# Fitting a Minibinder to a Deinococcus Sigma-70 Region 2 Domain

A lone arginine stands out among the leucines of a mostly helical site on the target, an RNA polymerase sigma-70 region 2 domain-containing protein from Deinococcus. A 65-residue minibinder lays two helices against this site. All structures and binding effects described here are computed predictions, not experimental results.

Target sequence: MVSGSLHDCNDEVLRAFLVGGGQDLYLCVKVFSPLLFALAAHYRLAQPEEAIYLVFEEVRRQAACWEPSGLPAQLWIAGLARRRFETLGRAGSAA

Starting binder: LEGLSPGERDRYERRKRATMRFLTKAAKLARETHEKAVRDGDGPAAEMARELHEDFVAMYGEVAA

Structure prediction before any mutation:
Amino acid sequence: MVSGSLHDCNDEVLRAFLVGGGQDLYLCVKVFSPLLFALAAHYRLAQPEEAIYLVFEEVRRQAACWEPSGLPAQLWIAGLARRRFETLGRAGSAA
Amino acid sequence: LEGLSPGERDRYERRKRATMRFLTKAAKLARETHEKAVRDGDGPAAEMARELHEDFVAMYGEVAA
Repeated sequence: MVSGSLHDCNDEVLRAFLVGGGQDLYLCVKVFSPLLFALAAHYRLAQPEEAIYLVFEEVRRQAACWEPSGLPAQLWIAGLARRRFETLGRAGSAA
Repeated sequence: LEGLSPGERDRYERRKRATMRFLTKAAKLARETHEKAVRDGDGPAAEMARELHEDFVAMYGEVAA
């Protein structure tokens, strides 16, 4: 088993972003946006870039919740995005 | 796929492979996180990781099709 997967560089990127007050936003976006774009496509969002921006705003707001959750950064962010994208996709499709 | 130039097809296939690789890594991370959460008795974390793993597997299948 590769136990090092729970200590991956994505956790450090998110931690630096949260501690540094946004100084590493570019790297955070670079690391996490590919997953977020894949999720946005899965939920058929009309404006995936705007949806992803909202996810990063949510990440900042929920920052204190990440470390207590025990989740790797990618999964924690994906969970936040999944909830938001599910709602946005339903509203866009149903309208 | 039909109607694409050879260059357009090549770019499409490279993007598809990159997305599938990315989803494979995400699914592996979710599975490992689920296993750890179960070992730790952390029900909420285990449930979250399991749900994400299901999503990533489904997304992989959608891209691969």

Each step mutates the current lead, meaning the best design so far. Residues belong to the binder unless marked as the target's.

## Ala30Phe and Phe56Ile

Ala30 rests on target Leu75, and Phe56 spans target Leu35 and Leu75. What happens when Ala30Phe adds an aromatic ring and Phe56Ile removes one?

The pair scores below the starting design. No reliable complex emerges, so any reason is an inference: the new ring may crowd target Leu75, or isoleucine may underfill the space at 56.

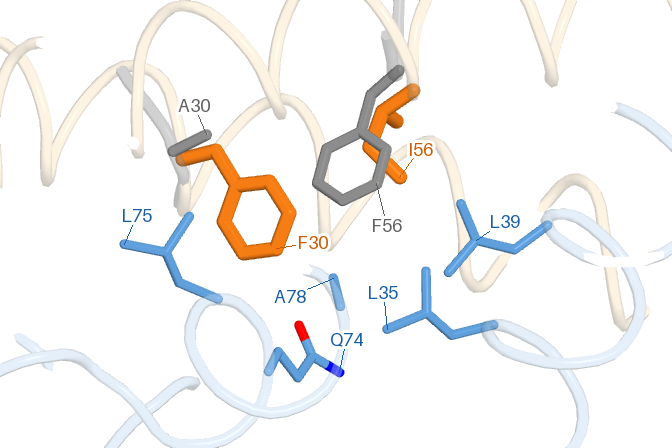
Ala30Phe and Phe56Ile near target Leu35 and Leu75, with old side chains gray, new ones orange and target residues blue. In every panel, a dashed line is a polar contact in that particular model; the discussion ignores those that don't recur across predictions.

## Leu29Glu and Thr33Ala

Leu29 and Thr33, a turn apart on the first helix, both lie against target Pro72 and Leu75. How does Leu29Glu with Thr33Ala fare?

It is predicted to impair binding, and the binder's placement becomes uncertain. Burying glutamate's charge against nonpolar residues is probably costly, and alanine offers less surface than threonine.

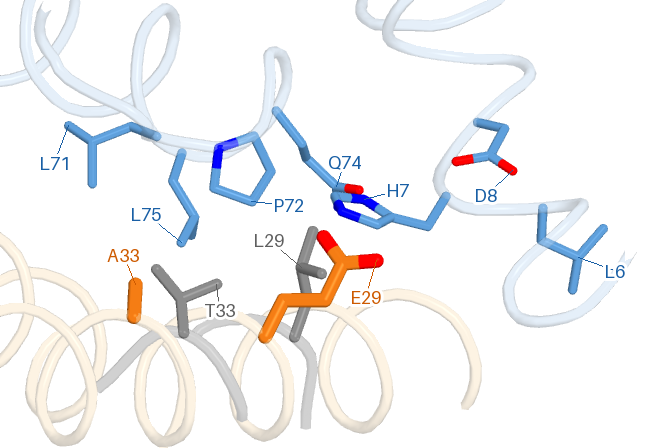
Leu29Glu and Thr33Ala beside target Pro72 and Leu75.

## Leu29Ile and Asp55Gln

Leu29 covers target Pro72 and Leu75, while Asp55 leans on target Arg82 and forms a salt bridge with it. What follows from Leu29Ile and Asp55Gln?

The variant underperforms in silico, with no dependable structure to inspect. Neutral glutamine cannot form a salt bridge, and isoleucine branches closer to the backbone than leucine. Either could be responsible.

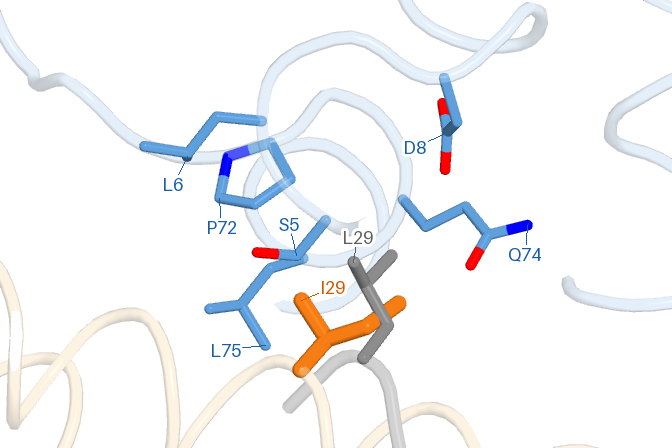
Leu29Ile among target Leu6, Pro72 and Leu75.

## Ala45Met and Leu52Pro

On the second helix, Ala45 grazes target Ser69 and Leu71, and Leu52 sits on target Leu75 and Ala78. What do Ala45Met and Leu52Pro do?

They are predicted to diminish binding, and their contacts cannot be assigned. Proline is the likelier cause, since it lacks the amide hydrogen that helical hydrogen bonding requires.

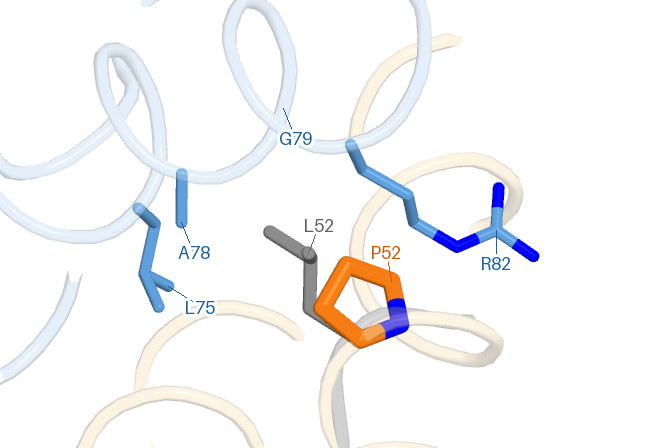
Leu52Pro, overlaid on the earlier design's pose, by target Leu75 and Ala78.

## Glu32His and Leu52Asn

Glu32 only brushes target Ser5, whereas Leu52 presses against target Leu75 and Ala78. Where does Glu32His with Leu52Asn rank?

It scores below the starting design and finds no clear docking position. Asparagine plausibly leaves a polar amide without partners on a hydrophobic surface, though histidine may contribute.

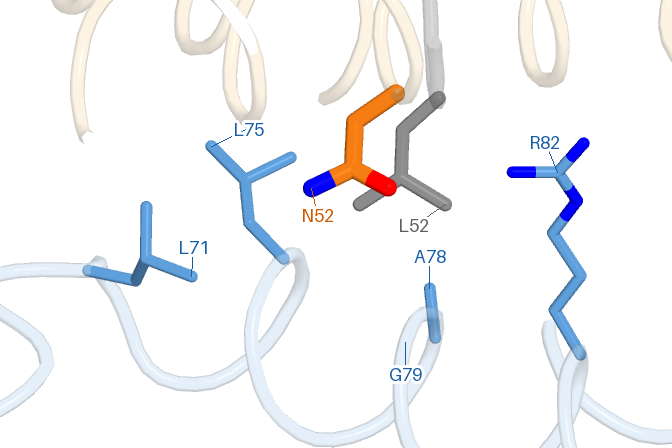
Leu52Asn facing target Leu75, Ala78 and Arg82.

## Ala26Arg and Phe56Asn

Ala26 is just within reach of target Leu75, and Phe56 covers both that residue and target Leu35. What is the effect of Ala26Arg and Phe56Asn?

Together they are predicted to impair binding. The modelled arrangement is unreliable, but both mutations bring polar groups toward leucines, which probably cannot repay the cost of shedding water.

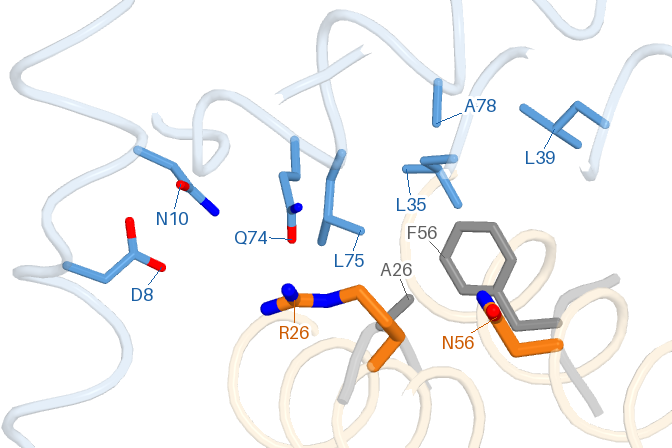
Ala26Arg and Phe56Asn, overlaid on the earlier design's pose, near target Leu35 and Leu75.

## Ala45Gly and Leu52Lys

Ala45 skims target Ser69 and Leu71, and Leu52 meets target Leu75 and Ala78. How do Ala45Gly and Leu52Lys compare?

They underperform in silico and yield no trustworthy complex, so the starting design remains the current lead. Glycine may loosen the helix, and lysine may bury a charge.

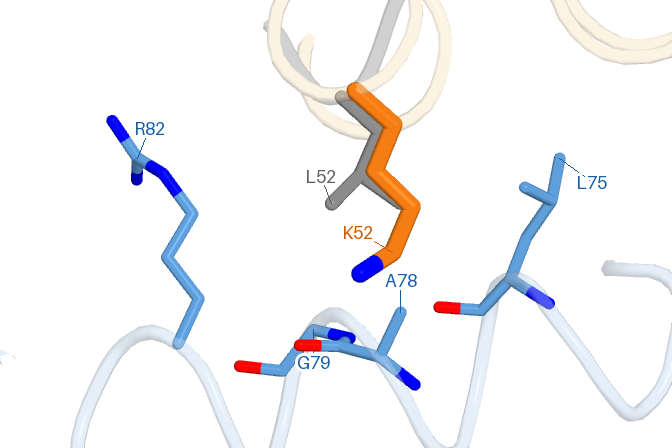
Leu52Lys, overlaid on the earlier design's pose, by target Leu75, Ala78 and Arg82.

## Lys25Ser and Glu51Leu

Lys25 has no lasting contact with the target, and Glu51 hardly reaches target Arg82. What comes of Lys25Ser and Glu51Leu?

The pair scores far above the starting design and becomes the current lead. Leu51 now lies against target Arg82, while Asp55 gives up its packing there. Arginine's hydrocarbon stem and flat head can accept a nonpolar neighbor, which may explain the gain. Ser25 makes no regular contact, but its share cannot be separated.

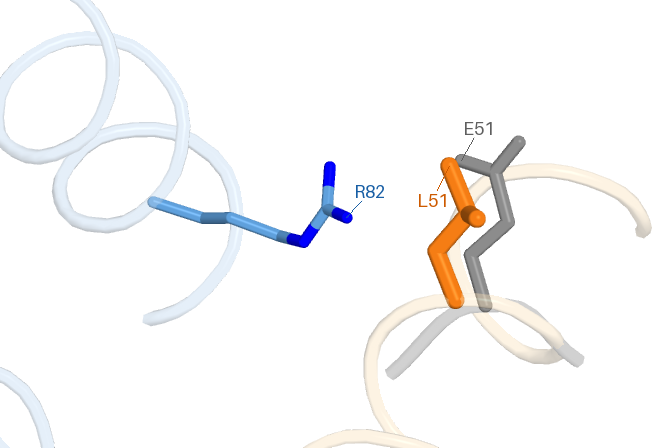
Glu51Leu next to target Arg82.

## Ala45Thr and Glu62Leu

Ala45 lightly touches target Ser69 and Leu71, and Glu62 hydrogen-bonds to target His42. What do Ala45Thr and Glu62Leu bring?

They are predicted to diminish binding sharply. Thr45 only grazes target Leu71, and Leu62 loses touch with the target. Asp55 takes up packing and hydrogen bonding with target His42, and Phe22 trades target Pro34 for Gln74. These shifts apparently cannot offset the lost glutamate or threonine's weaker helix preference.

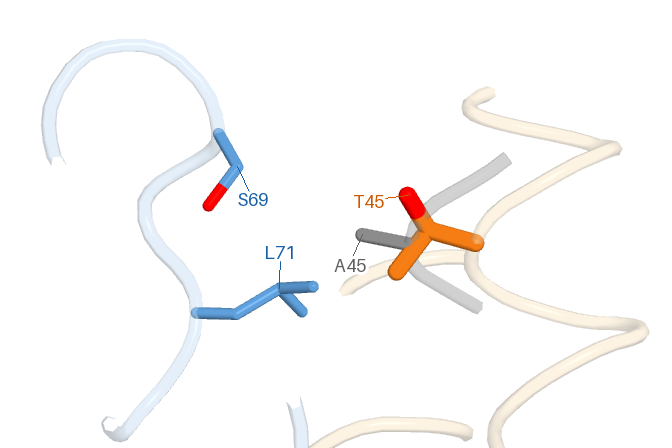
Ala45Thr beside target Ser69 and Leu71.

## Ser25Arg and Asp42Met

Ser25 has no stable target partner, and Asp42, in the binder's loop, brushes target Ser69. How does the design respond to Ser25Arg and Asp42Met?

It outperforms the current lead in silico, and both mutations carry forward. Met42 settles on target Gly70 and Ala45 on target Leu71, while Arg25 finds no steady partner. A closer fit to this target loop is a plausible reason.

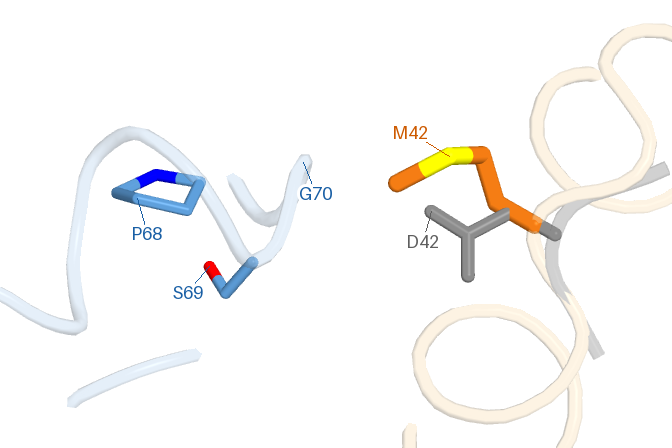
Asp42Met near target Pro68, Ser69 and Gly70.

## Leu29Met and Phe56Val

Leu29 now contacts target His7, Pro72 and Leu75, and Phe56 still spans target Leu35 and Leu75. What results from Leu29Met and Phe56Val?

The variant scores far below the current lead, with its binding geometry unresolved. Both replacements are hydrophobic, so shape probably matters: valine is much smaller than phenylalanine, and methionine is more flexible than leucine.

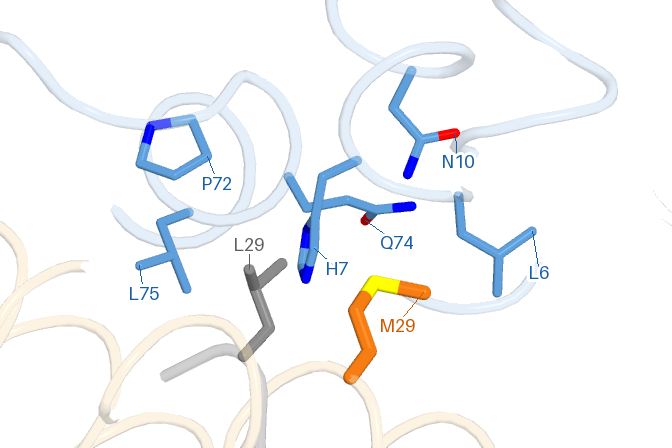
Leu29Met among target His7, Pro72 and Leu75.

## Thr33Ile and Leu51Thr

Thr33 lies on target Pro72 and Leu75, and Leu51 on target Arg82. Which way do Thr33Ile and Leu51Thr move the design?

They are predicted to impair binding severely, and no convincing complex forms. Threonine is probably too short to replace leucine against the arginine, and the larger isoleucine may crowd position 33.

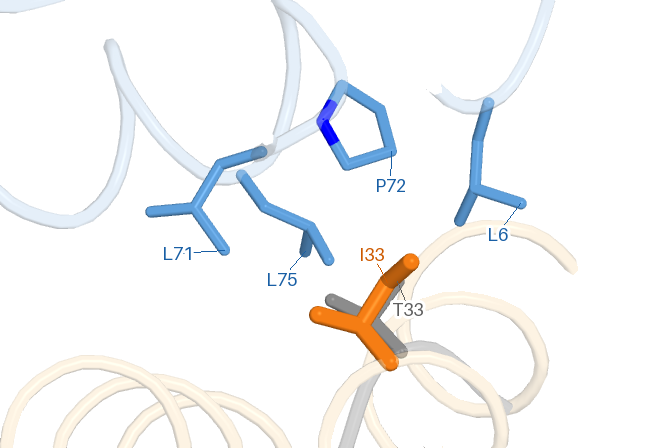
Thr33Ile by target Pro72 and Leu75.

## Met48Ser and Phe56Met

Met48 reaches across target Leu71 and Gly79, as Phe56 does across target Leu35 and Leu75. How do Met48Ser and Phe56Met perform?

They underperform the current lead in silico. Ser48 keeps only faint contact with the same partners, and Met56 holds target Leu35 but loses Leu75. Asp55 gains packing against target His42, but reduced hydrophobic coverage likely outweighs it.

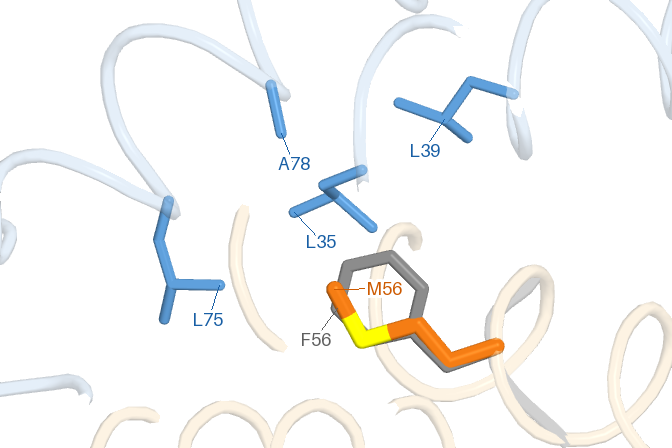
Phe56Met near target Leu35 and Leu75.

## Leu29Val and Glu32Lys

Leu29 nestles among target His7, Pro72 and Leu75, while Glu32 now has no consistent contact. What changes with Leu29Val and Glu32Lys?

This pair is predicted to diminish binding. Val29 retains only target Leu75, and Lys32 merely skims target Ser3. Valine, a carbon shorter, seems to lack leucine's reach.

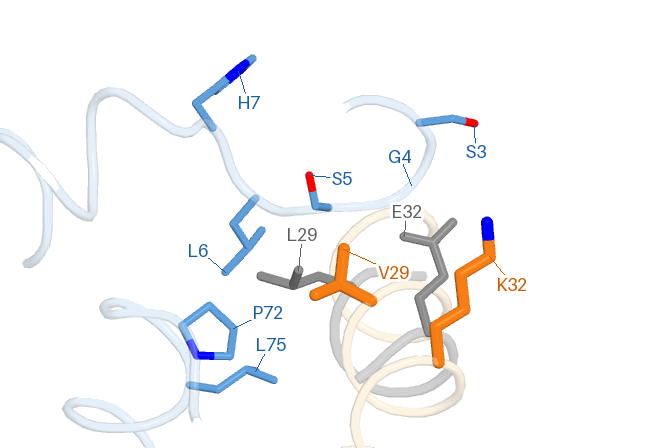
Leu29Val and Glu32Lys with target Ser3, His7, Pro72 and Leu75.

## Ala45Leu and Glu62Asn

Ala45 sits against target Leu71, and Glu62 hydrogen-bonds to target His42. Where do Ala45Leu and Glu62Asn leave the design?

It scores far below the current lead and cannot be placed reliably. Leucine may be too bulky, or asparagine too short to reach the histidine. These positions also change together in Ala45Thr with Glu62Leu, so their effects remain entangled.

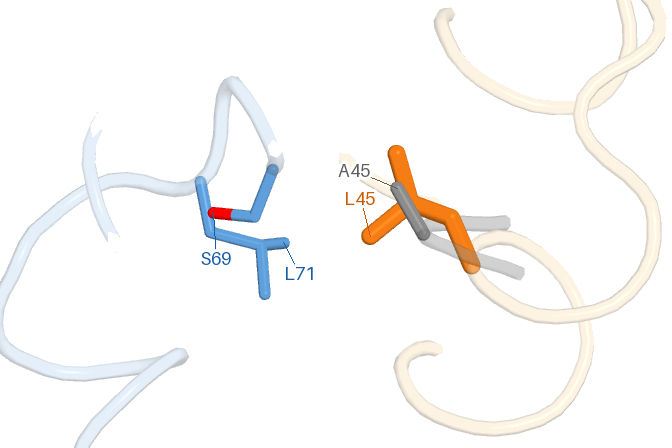
Ala45Leu beside target Ser69 and Leu71.

## Phe22Leu and Met42Asn

Phe22 covers target Pro34 and Leu35, and Met42 rests on target Gly70. What happens with Phe22Leu and Met42Asn?

They are predicted to improve binding, and the variant becomes the current lead. Leu22 keeps the same partners, Ala26 gains contact with target Leu35, and Asn42 hydrogen-bonds to the backbone of target Ser69. Loops often leave backbone groups free to pair with an amide, and the smaller leucine may let the helix sit closer. Either could help.

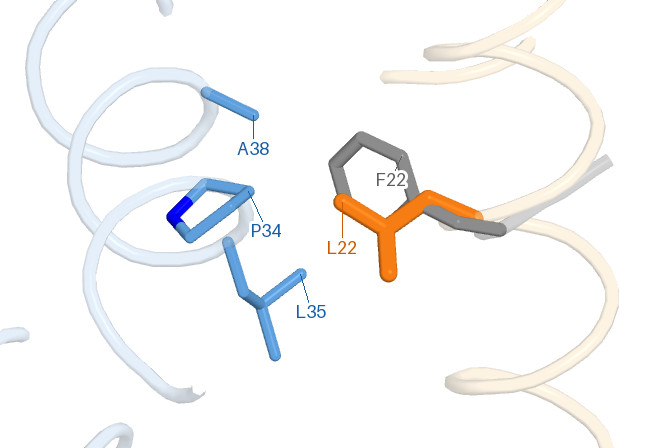
Phe22Leu facing target Pro34, Leu35 and Ala38.

## Asp55Glu and Ala58Ser

Asp55 now hydrogen-bonds to target Tyr43 alongside its salt bridge to target Arg82, and Ala58 grazes target His42. What do Asp55Glu and Ala58Ser do?

The variant scores about level with the current lead and is not kept. Glu55 preserves both bonds and adds packing against target His42, Tyr43 and Arg82, while Ser58 remains marginal. Leu52 loses target Gly79 and Arg82, so gains and losses may cancel.

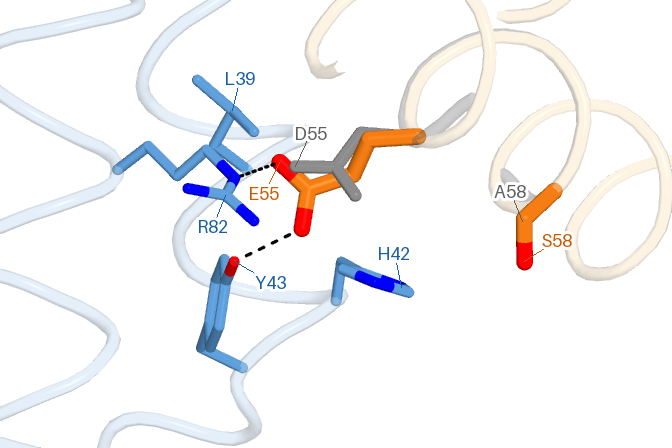
Asp55Glu and Ala58Ser near target His42, Tyr43 and Arg82.

## Ala26Val and His34Tyr

Ala26 lies against target Leu35, and His34 has no persistent target contact. How does Ala26Val with His34Tyr fare?

Predicted binding is essentially unchanged, and the current lead stays. Val26 meets the same leucine and Tyr34 remains unengaged, suggesting that the extra bulk is tolerated but adds little.

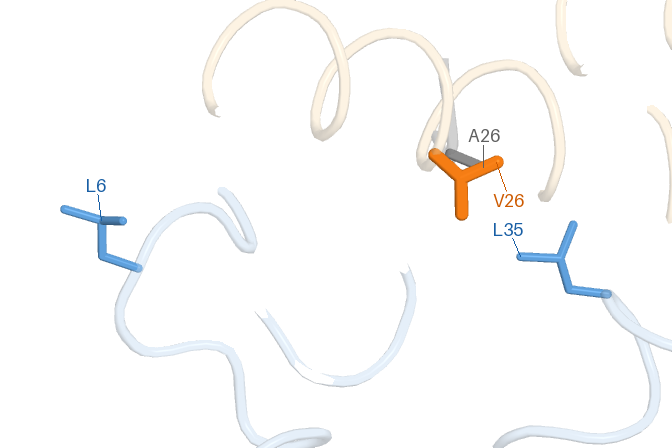
Ala26Val beside target Leu6 and Leu35.

## The best design

The best design carries Phe22Leu, Lys25Arg, Asp42Asn and Glu51Leu relative to the start. It scores far above the starting design, and its interface is predicted with confidence.

Final binder: LEGLSPGERDRYERRKRATMRLLTRAAKLARETHEKAVRDGNGPAAEMARLLHEDFVAMYGEVAA

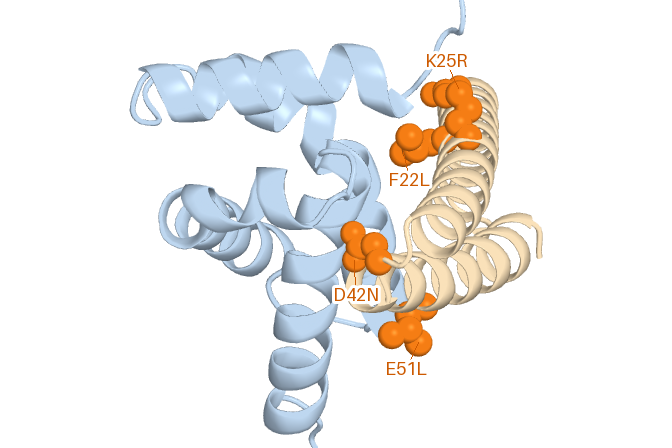
The whole final complex, with the target pale blue, the binder pale orange and side chains that differ from the start as orange spheres.

## What this target wants from a binder

The predictions favor a closely fitted hydrophobic center. Leu29, Ala30, Thr33, Leu52 and Phe56 surround target Leu75, while Leu22, Ala26 and Phe56 cover target Leu35. Ala45 and Met48 meet target Leu71, and Met59, never varied here, lies across target Ala38, Leu39 and His42.

Around that center, they favor mixed chemistry. Target Arg82 takes both a nonpolar neighbor, Leu51, and an acidic partner at 55, where aspartate and glutamate each form a salt bridge. Asn42 offers an amide to the backbone of target Ser69, and Glu62 hydrogen-bonds to target His42.

The predictions disfavor replacing Leu29, Leu52 or Phe56 with polar residues, putting proline in the second helix, and even swapping in the other hydrophobic side chains tried at 29 and 56. They also disfavor enlarging Ala45 while replacing Glu62, and variants with small polar residues at 48 or 51. Because every step pairs two mutations, each single-position preference remains an inference.